Substitutions in a minibinder against ribonuclease VapC

A phenylalanine on one of the target's helices sits at the heart of this binding site, with nonpolar neighbors close by and arginines and lysines around the rim. The target is ribonuclease VapC from Actinomycetes, and the binder is a 64-residue minibinder. All structures and binding effects here are computed, and none has been tested experimentally.

Target sequence: MIVVDAGLLVWLLCDKGRIGRAARDRVRGERLLAPHLVDVEVTSALLGRHRGGKLTDTERDEAFAALAMLPVRRFKHLPLVPRARELSANLSPYDAMYVALAEGFGVPLLTSDGRIKDGAASVGAKCEVEVLNERTVPNDGS

Starting binder: SLRDRVADLISDEGLEELMGMSAEELERVIKEVKESFPGENAAFFEAALRAAYKEAQEELAARQ

Co-folded model of the target and the binder:
Amino acid sequence: MIVVDAGLLVWLLCDKGRIGRAARDRVRGERLLAPHLVDVEVTSALLGRHRGGKLTDTERDEAFAALAMLPVRRFKHLPLVPRARELSANLSPYDAMYVALAEGFGVPLLTSDGRIKDGAASVGAKCEVEVLNERTVPNDGS
Amino acid sequence: SLRDRVADLISDEGLEELMGMSAEELERVIKEVKESFPGENAAFFEAALRAAYKEAQEELAARQ
Repeated sequence: MIVVDAGLLVWLLCDKGRIGRAARDRVRGERLLAPHLVDVEVTSALLGRHRGGKLTDTERDEAFAALAMLPVRRFKHLPLVPRARELSANLSPYDAMYVALAEGFGVPLLTSDGRIKDGAASVGAKCEVEVLNERTVPNDGS
Repeated sequence: SLRDRVADLISDEGLEELMGMSAEELERVIKEVKESFPGENAAFFEAALRAAYKEAQEELAARQ
């Protein structure tokens, strides 16, 4: 069981390279949790990538279909707000929702953004934060 | 596992299950949570379960 953020889901849904493979390998066999906010953030990211020429029409449509099929457990924000307020000293309200969910469940947060790990540590968040991005995923020689 | 059960109940997918749950069954789940998890996680789970159950009972009443 692991909490995932939008940046991680974009890698999981769109990237056919080493980072996308690492993300899919890491979540294999895991139940995925996220606040409902994840759907708005992924939608924004996919539409932005498509407008920026980083996704074809087909890749965009496939990514949205995959988002709809991916078994993510979604959670309401209001139960997270009291803790997210406490975490907000060095985390955005958006990031604090993911950290609060992971902390509350006692499970890791998986993210593509190393700044979330640093921010969570600086406010004493009680969840593990795992980072998967170009810096943390080994080159596979491809 | 109990964490998996709680995740299912407090997610949106848990609404129908909670609508069919008695108050006595809810209290048994909360008791197991308090016995099984550290105080901070147990407190989060209890608060989330009670809020989700209240919403489920409101939804059940609204459908009648």

At the outset, the binder's Ala7 and Ile10 in helix 1 and Phe44 and Phe45 in helix 4 gather around that phenylalanine, target Phe105, while its acidic residues pair with the basic rim. This design is the current lead until a candidate beats it.

The first candidate, A7L, enlarges the helix 1 alanine that rests on target Met1 and Phe105. Engineered into the current lead, it is predicted to loosen binding. The leucine also reaches target Arg31, Leu33 and Arg73, while target Phe75 loses binder Ser11 and gains binder Phe44. The extra bulk probably shifts how the binder sits.

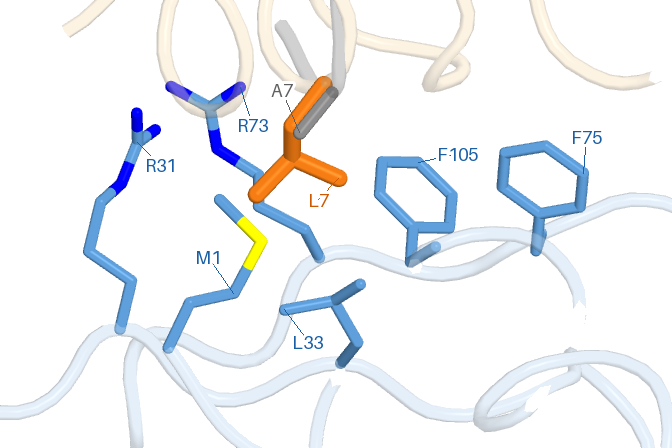
A7L, with the old side chain in gray, the new one in orange, and target Met1, Arg31, Leu33, Arg73, Phe75 and Phe105 in blue. Only one of the repeated predictions is pictured each time, with dashes for its possible hydrogen bonds; the text goes by what most predictions agree on, which may be fewer bonds.

R3D reverses the charge of a helix 1 arginine that lies against target Met1 and hydrogen-bonds to the Phe105 backbone. When it is introduced, modeled binding weakens. The aspartate keeps the Met1 contact but not the hydrogen bond, and binder Ala7 comes away from Met1. A short, charged side chain seems a poor cover for this nonpolar patch.

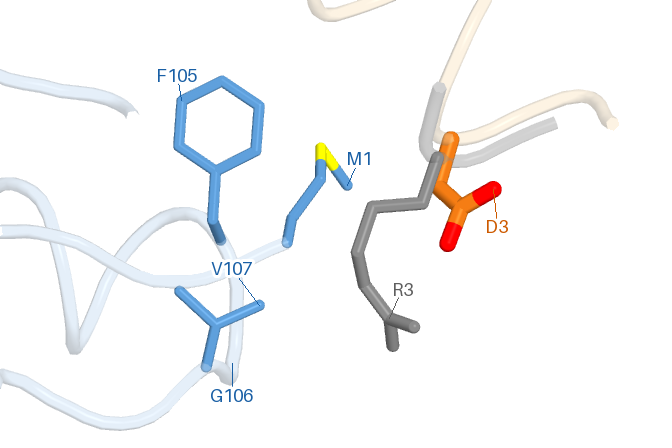
R3D beside target Met1, Phe105, Gly106 and Val107.

F44D puts an acid in place of the helix 4 ring that covers target Leu80, Gly104 and Phe105. This variant should bind far less tightly than the current lead. No reliable bound arrangement emerges, so there are no new contacts to read, but trading a large hydrophobe for a buried charge is presumably costly.

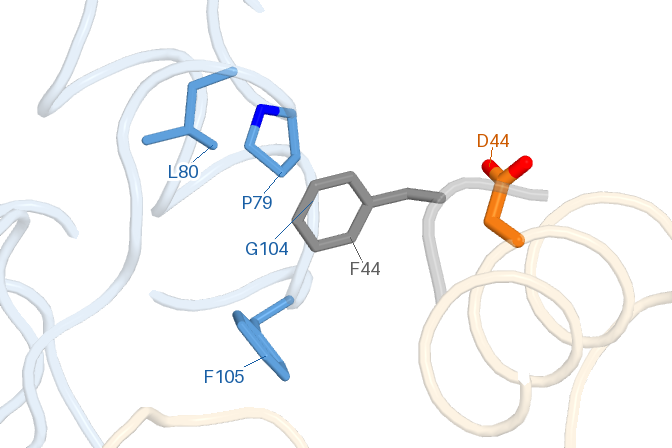
F44D with target Pro79, Leu80, Gly104 and Phe105.

A7Q brings a longer, polar side chain to the alanine's place against target Met1 and Phe105. It is expected to weaken binding greatly. Here too the complex cannot be modeled with confidence. Glutamine likely combines crowding with the cost of stripping water from an amide.

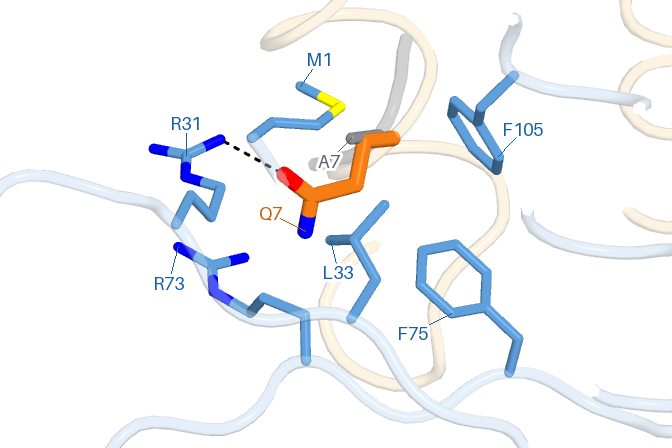
A7Q among target Met1, Leu33, Phe75 and Phe105.

A48T alters a helix 4 alanine that has no consistent contact with the target. The predicted result is an improvement, and this candidate becomes the current lead. The threonine just grazes target Pro79. It may extend the nonpolar edge of the interface, though so light a touch is only a partial explanation.

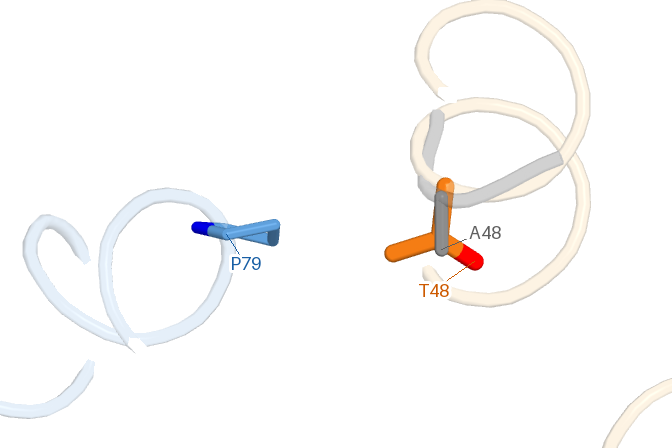
A48T next to target Pro79.

D4M replaces a helix 1 aspartate that touches target Met1 and holds Arg31 through a salt bridge and a backbone hydrogen bond. Built into the current lead, it loosens predicted binding sharply. Methionine only brushes those residues, and the salt bridge from binder Glu40 to target Lys126 also disappears. The likely trouble is that polar anchoring goes with no firm packing to replace it.

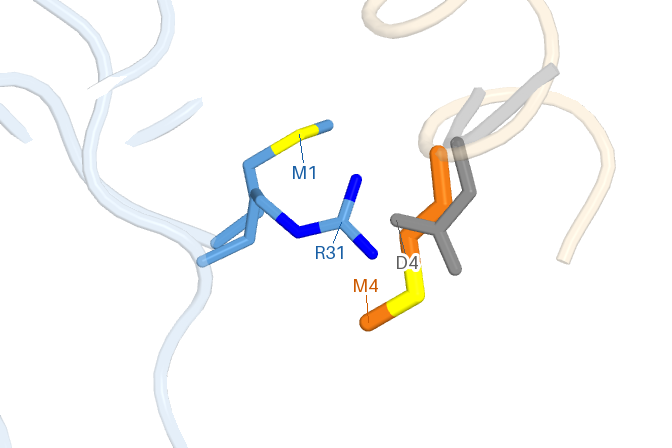
D4M with target Met1 and Arg31.

E13D shortens a glutamate, in the loop after helix 1, that leans on target Arg73 and pairs with its charge. With this substitution, computed binding is essentially unchanged, and the current lead stands. Aspartate keeps the salt bridge without the packing, while binder Asp12 settles against target His36. These small changes may offset each other.

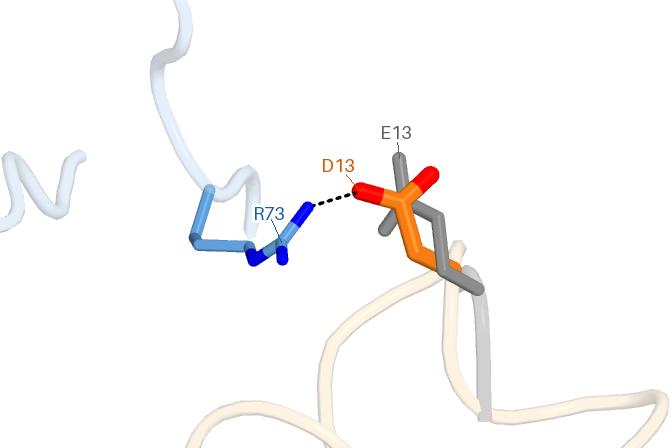
E13D beside target Arg73.

D8N neutralizes the helix 1 aspartate that forms salt bridges with target Arg31 and Arg73. The variant is predicted to bind less tightly. Asparagine still hydrogen-bonds to both arginines and is nearly the same size, which suggests that the negative charge itself matters here.

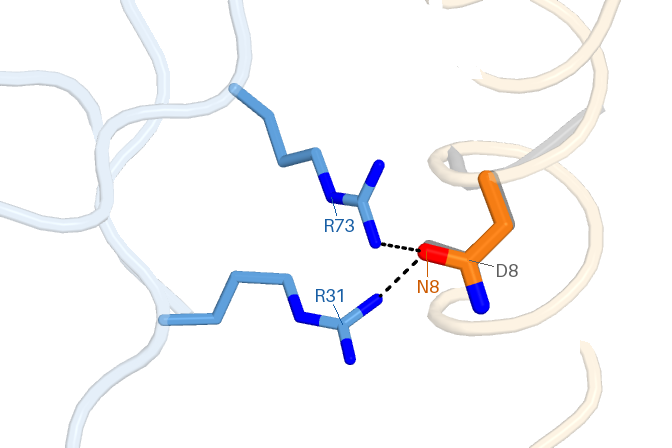
D8N with target Arg31 and Arg73.

D12E lengthens the loop aspartate that hydrogen-bonds to target His36. It is expected to leave binding as is, and is not carried forward. Glutamate rests against His36 instead, and its backbone hydrogen-bonds to that of target Arg74. A main-chain bond needs no particular side chain length, which may explain the tolerance.

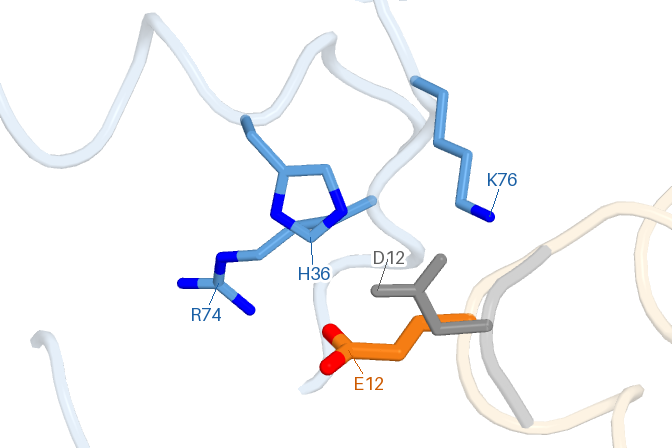
D12E near target His36, Arg74 and Lys76.

R3L puts a hydrophobe where the arginine meets target Met1 and bonds to the Phe105 backbone. The modeled outcome is a gain, and Leu3 joins Thr48 in the current lead. Leucine stays against Met1 without the hydrogen bond, so that bond appears dispensable. Nonpolar coverage of the methionine probably counts for more, which also fits the aspartate result.

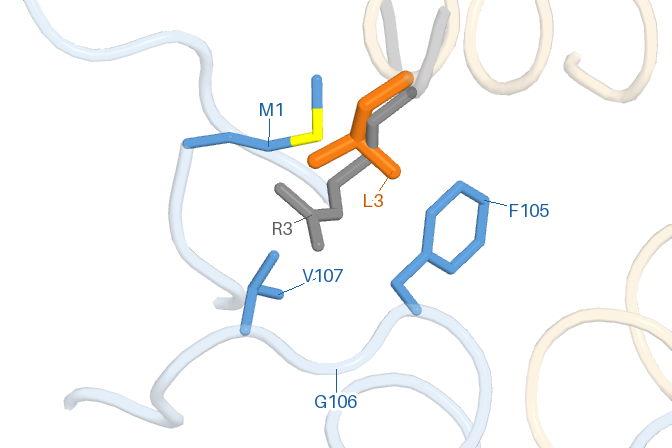
R3L beside target Met1, Phe105, Gly106 and Val107.

F44W enlarges the ring lying over target Leu80, Gly104 and Phe105. Placed in the current lead, it preserves predicted binding, and Phe44 is retained. Tryptophan keeps those contacts and adds a hydrogen bond to the target's Pro79 backbone, with no net benefit. The requirement seems to be an aromatic face, which either ring supplies.

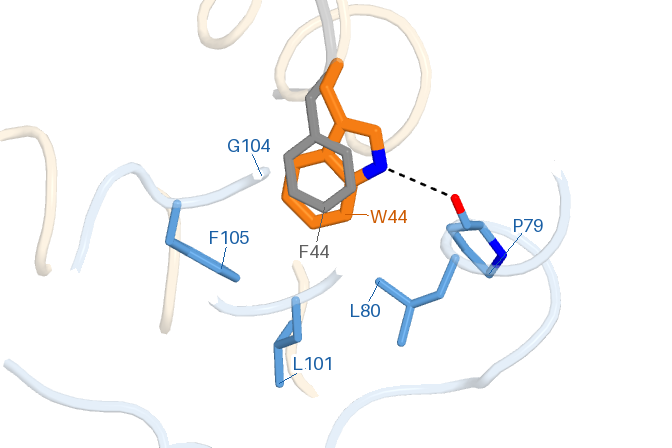
F44W with target Pro79, Leu80, Leu101, Gly104 and Phe105.

L3V trims the binder leucine that sits against target Met1. When it is introduced, computed binding is weakened. Valine makes only glancing contact with target Met1 and Phe105. It is probably too short to cover them, and its beta branching is also less favorable in a helix.

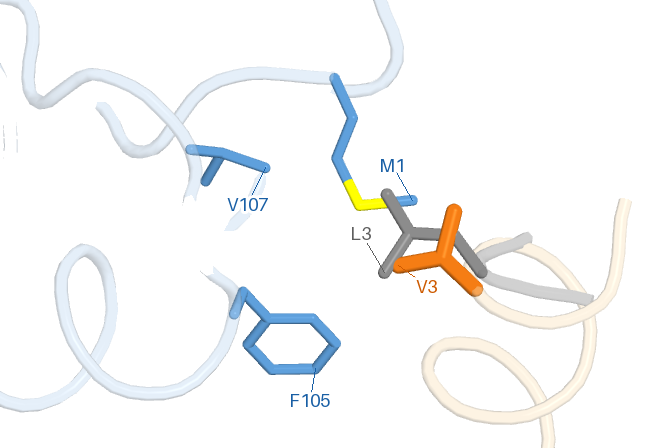
L3V near target Met1, Phe105 and Val107.

E13K reverses the charge of the loop glutamate, which in the current lead simply lies along target Arg73. This variant should bind more tightly, according to the prediction, and it becomes the current lead. Lysine lies along Arg73 too. Neighboring binder Asp12 gives up its bonds to target His36 and Lys76, instead pressing against Arg74 and hydrogen-bonding to its backbone. A lysine beside an arginine offers no obvious advantage, so the gain may come from this rearrangement of the loop's contacts.

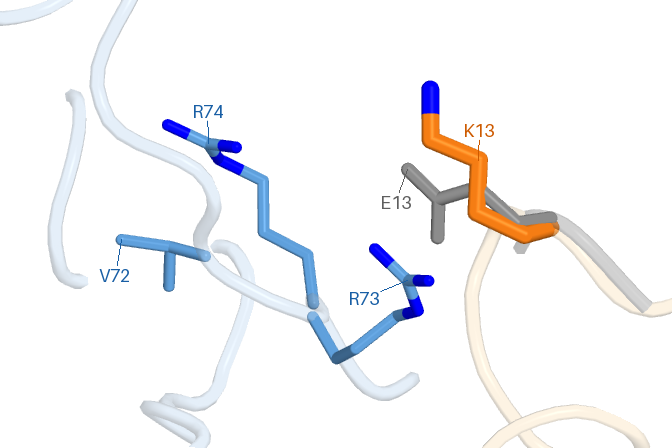
E13K with target Val72, Arg73 and Arg74.

E55M removes the helix 4 carboxylate that forms a salt bridge with target Lys76. It is expected to weaken binding. Methionine hardly reaches the lysine, and so presumably offers little in return for the lost charge pair.

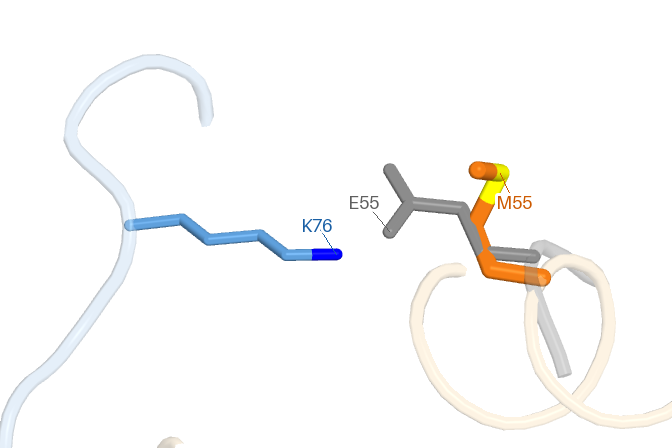
E55M beside target Lys76.

D4Y places an aromatic ring where the binder's aspartate contacts target Arg31 and pairs with its charge. In the model this is a neutral change, and Asp4 stays. Tyrosine loses the salt bridge but lies against both Met1 and Arg31 of the target. Solid packing can apparently stand in for the charge where methionine's light contact could not, although the two were tried in different backgrounds.

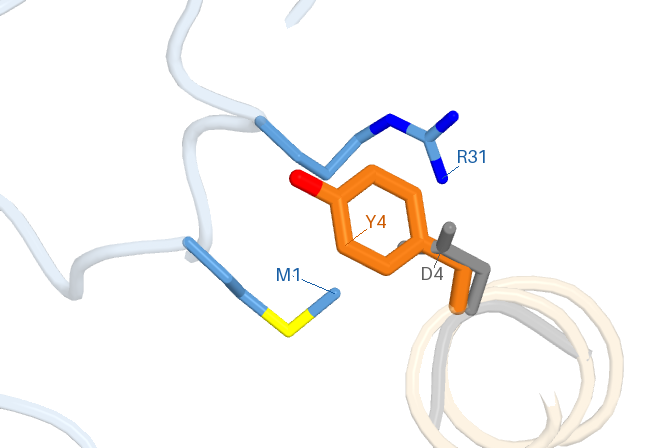
D4Y with target Met1 and Arg31.

F45Y adds a hydroxyl to a helix 4 ring that meets target Phe105. Engineered into the current lead, it is predicted to loosen binding severely. Tyrosine keeps the contact and even gains a hydrogen bond to the Phe105 backbone, so the contacts do not explain the loss. Perhaps burying or making room for the hydroxyl costs more than the bond repays.

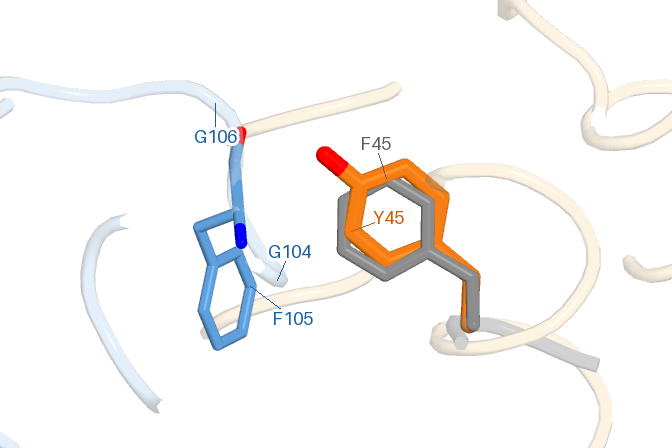
F45Y near target Gly104, Phe105 and Gly106.

A7G removes the binder methyl group that nestles against target Met1 and Phe105. With this substitution, modeled binding is weakened. Glycine loses Met1 and only skims target Phe75 and Phe105, probably leaving a gap and making helix 1 less stable. Together with leucine and glutamine, it points to a space sized for alanine.

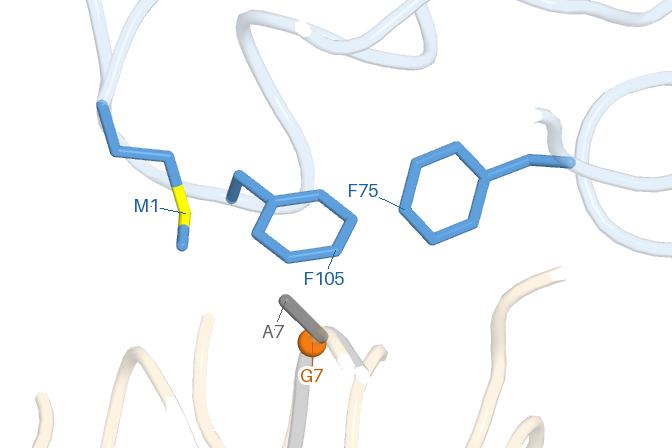
A7G with target Met1, Phe75 and Phe105.

The best design overall is R3L/E13K/A48T, which has a confidently modeled interface and is predicted to bind far better than the starting binder.

Final binder: SLLDRVADLISDKGLEELMGMSAEELERVIKEVKESFPGENAAFFEATLRAAYKEAQEELAARQ

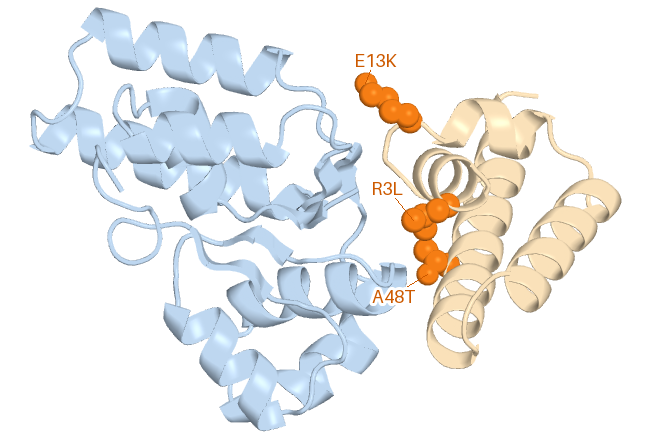
The whole final complex, with the target in pale blue, the binder in pale orange and the R3L/E13K/A48T side chains as orange spheres.

For this target, the predictions favor a closely fitted nonpolar core around Phe105 and Met1. On the binder, that means leucine's reach at position 3, alanine at 7, an aromatic ring at 44 and phenylalanine at 45, with threonine at 48 beside target Pro79. Binder Ile10, Ser11, Glu40 and Asn41 also make contact, but were never varied.

At the rim, the predictions favor acids at binder position 8, facing target Arg31 and Arg73, and at 55, facing target Lys76. Position 4 accepts a salt-bridging aspartate or a well-packed tyrosine, position 12 takes either acid, and position 13 does better with lysine despite its basic partner. They argue against aspartate at 3 or 44, valine at 3, methionine at 4, anything larger or smaller than alanine at 7, a hydroxyl on the ring at 45, and loss of the charge at 8 or 55.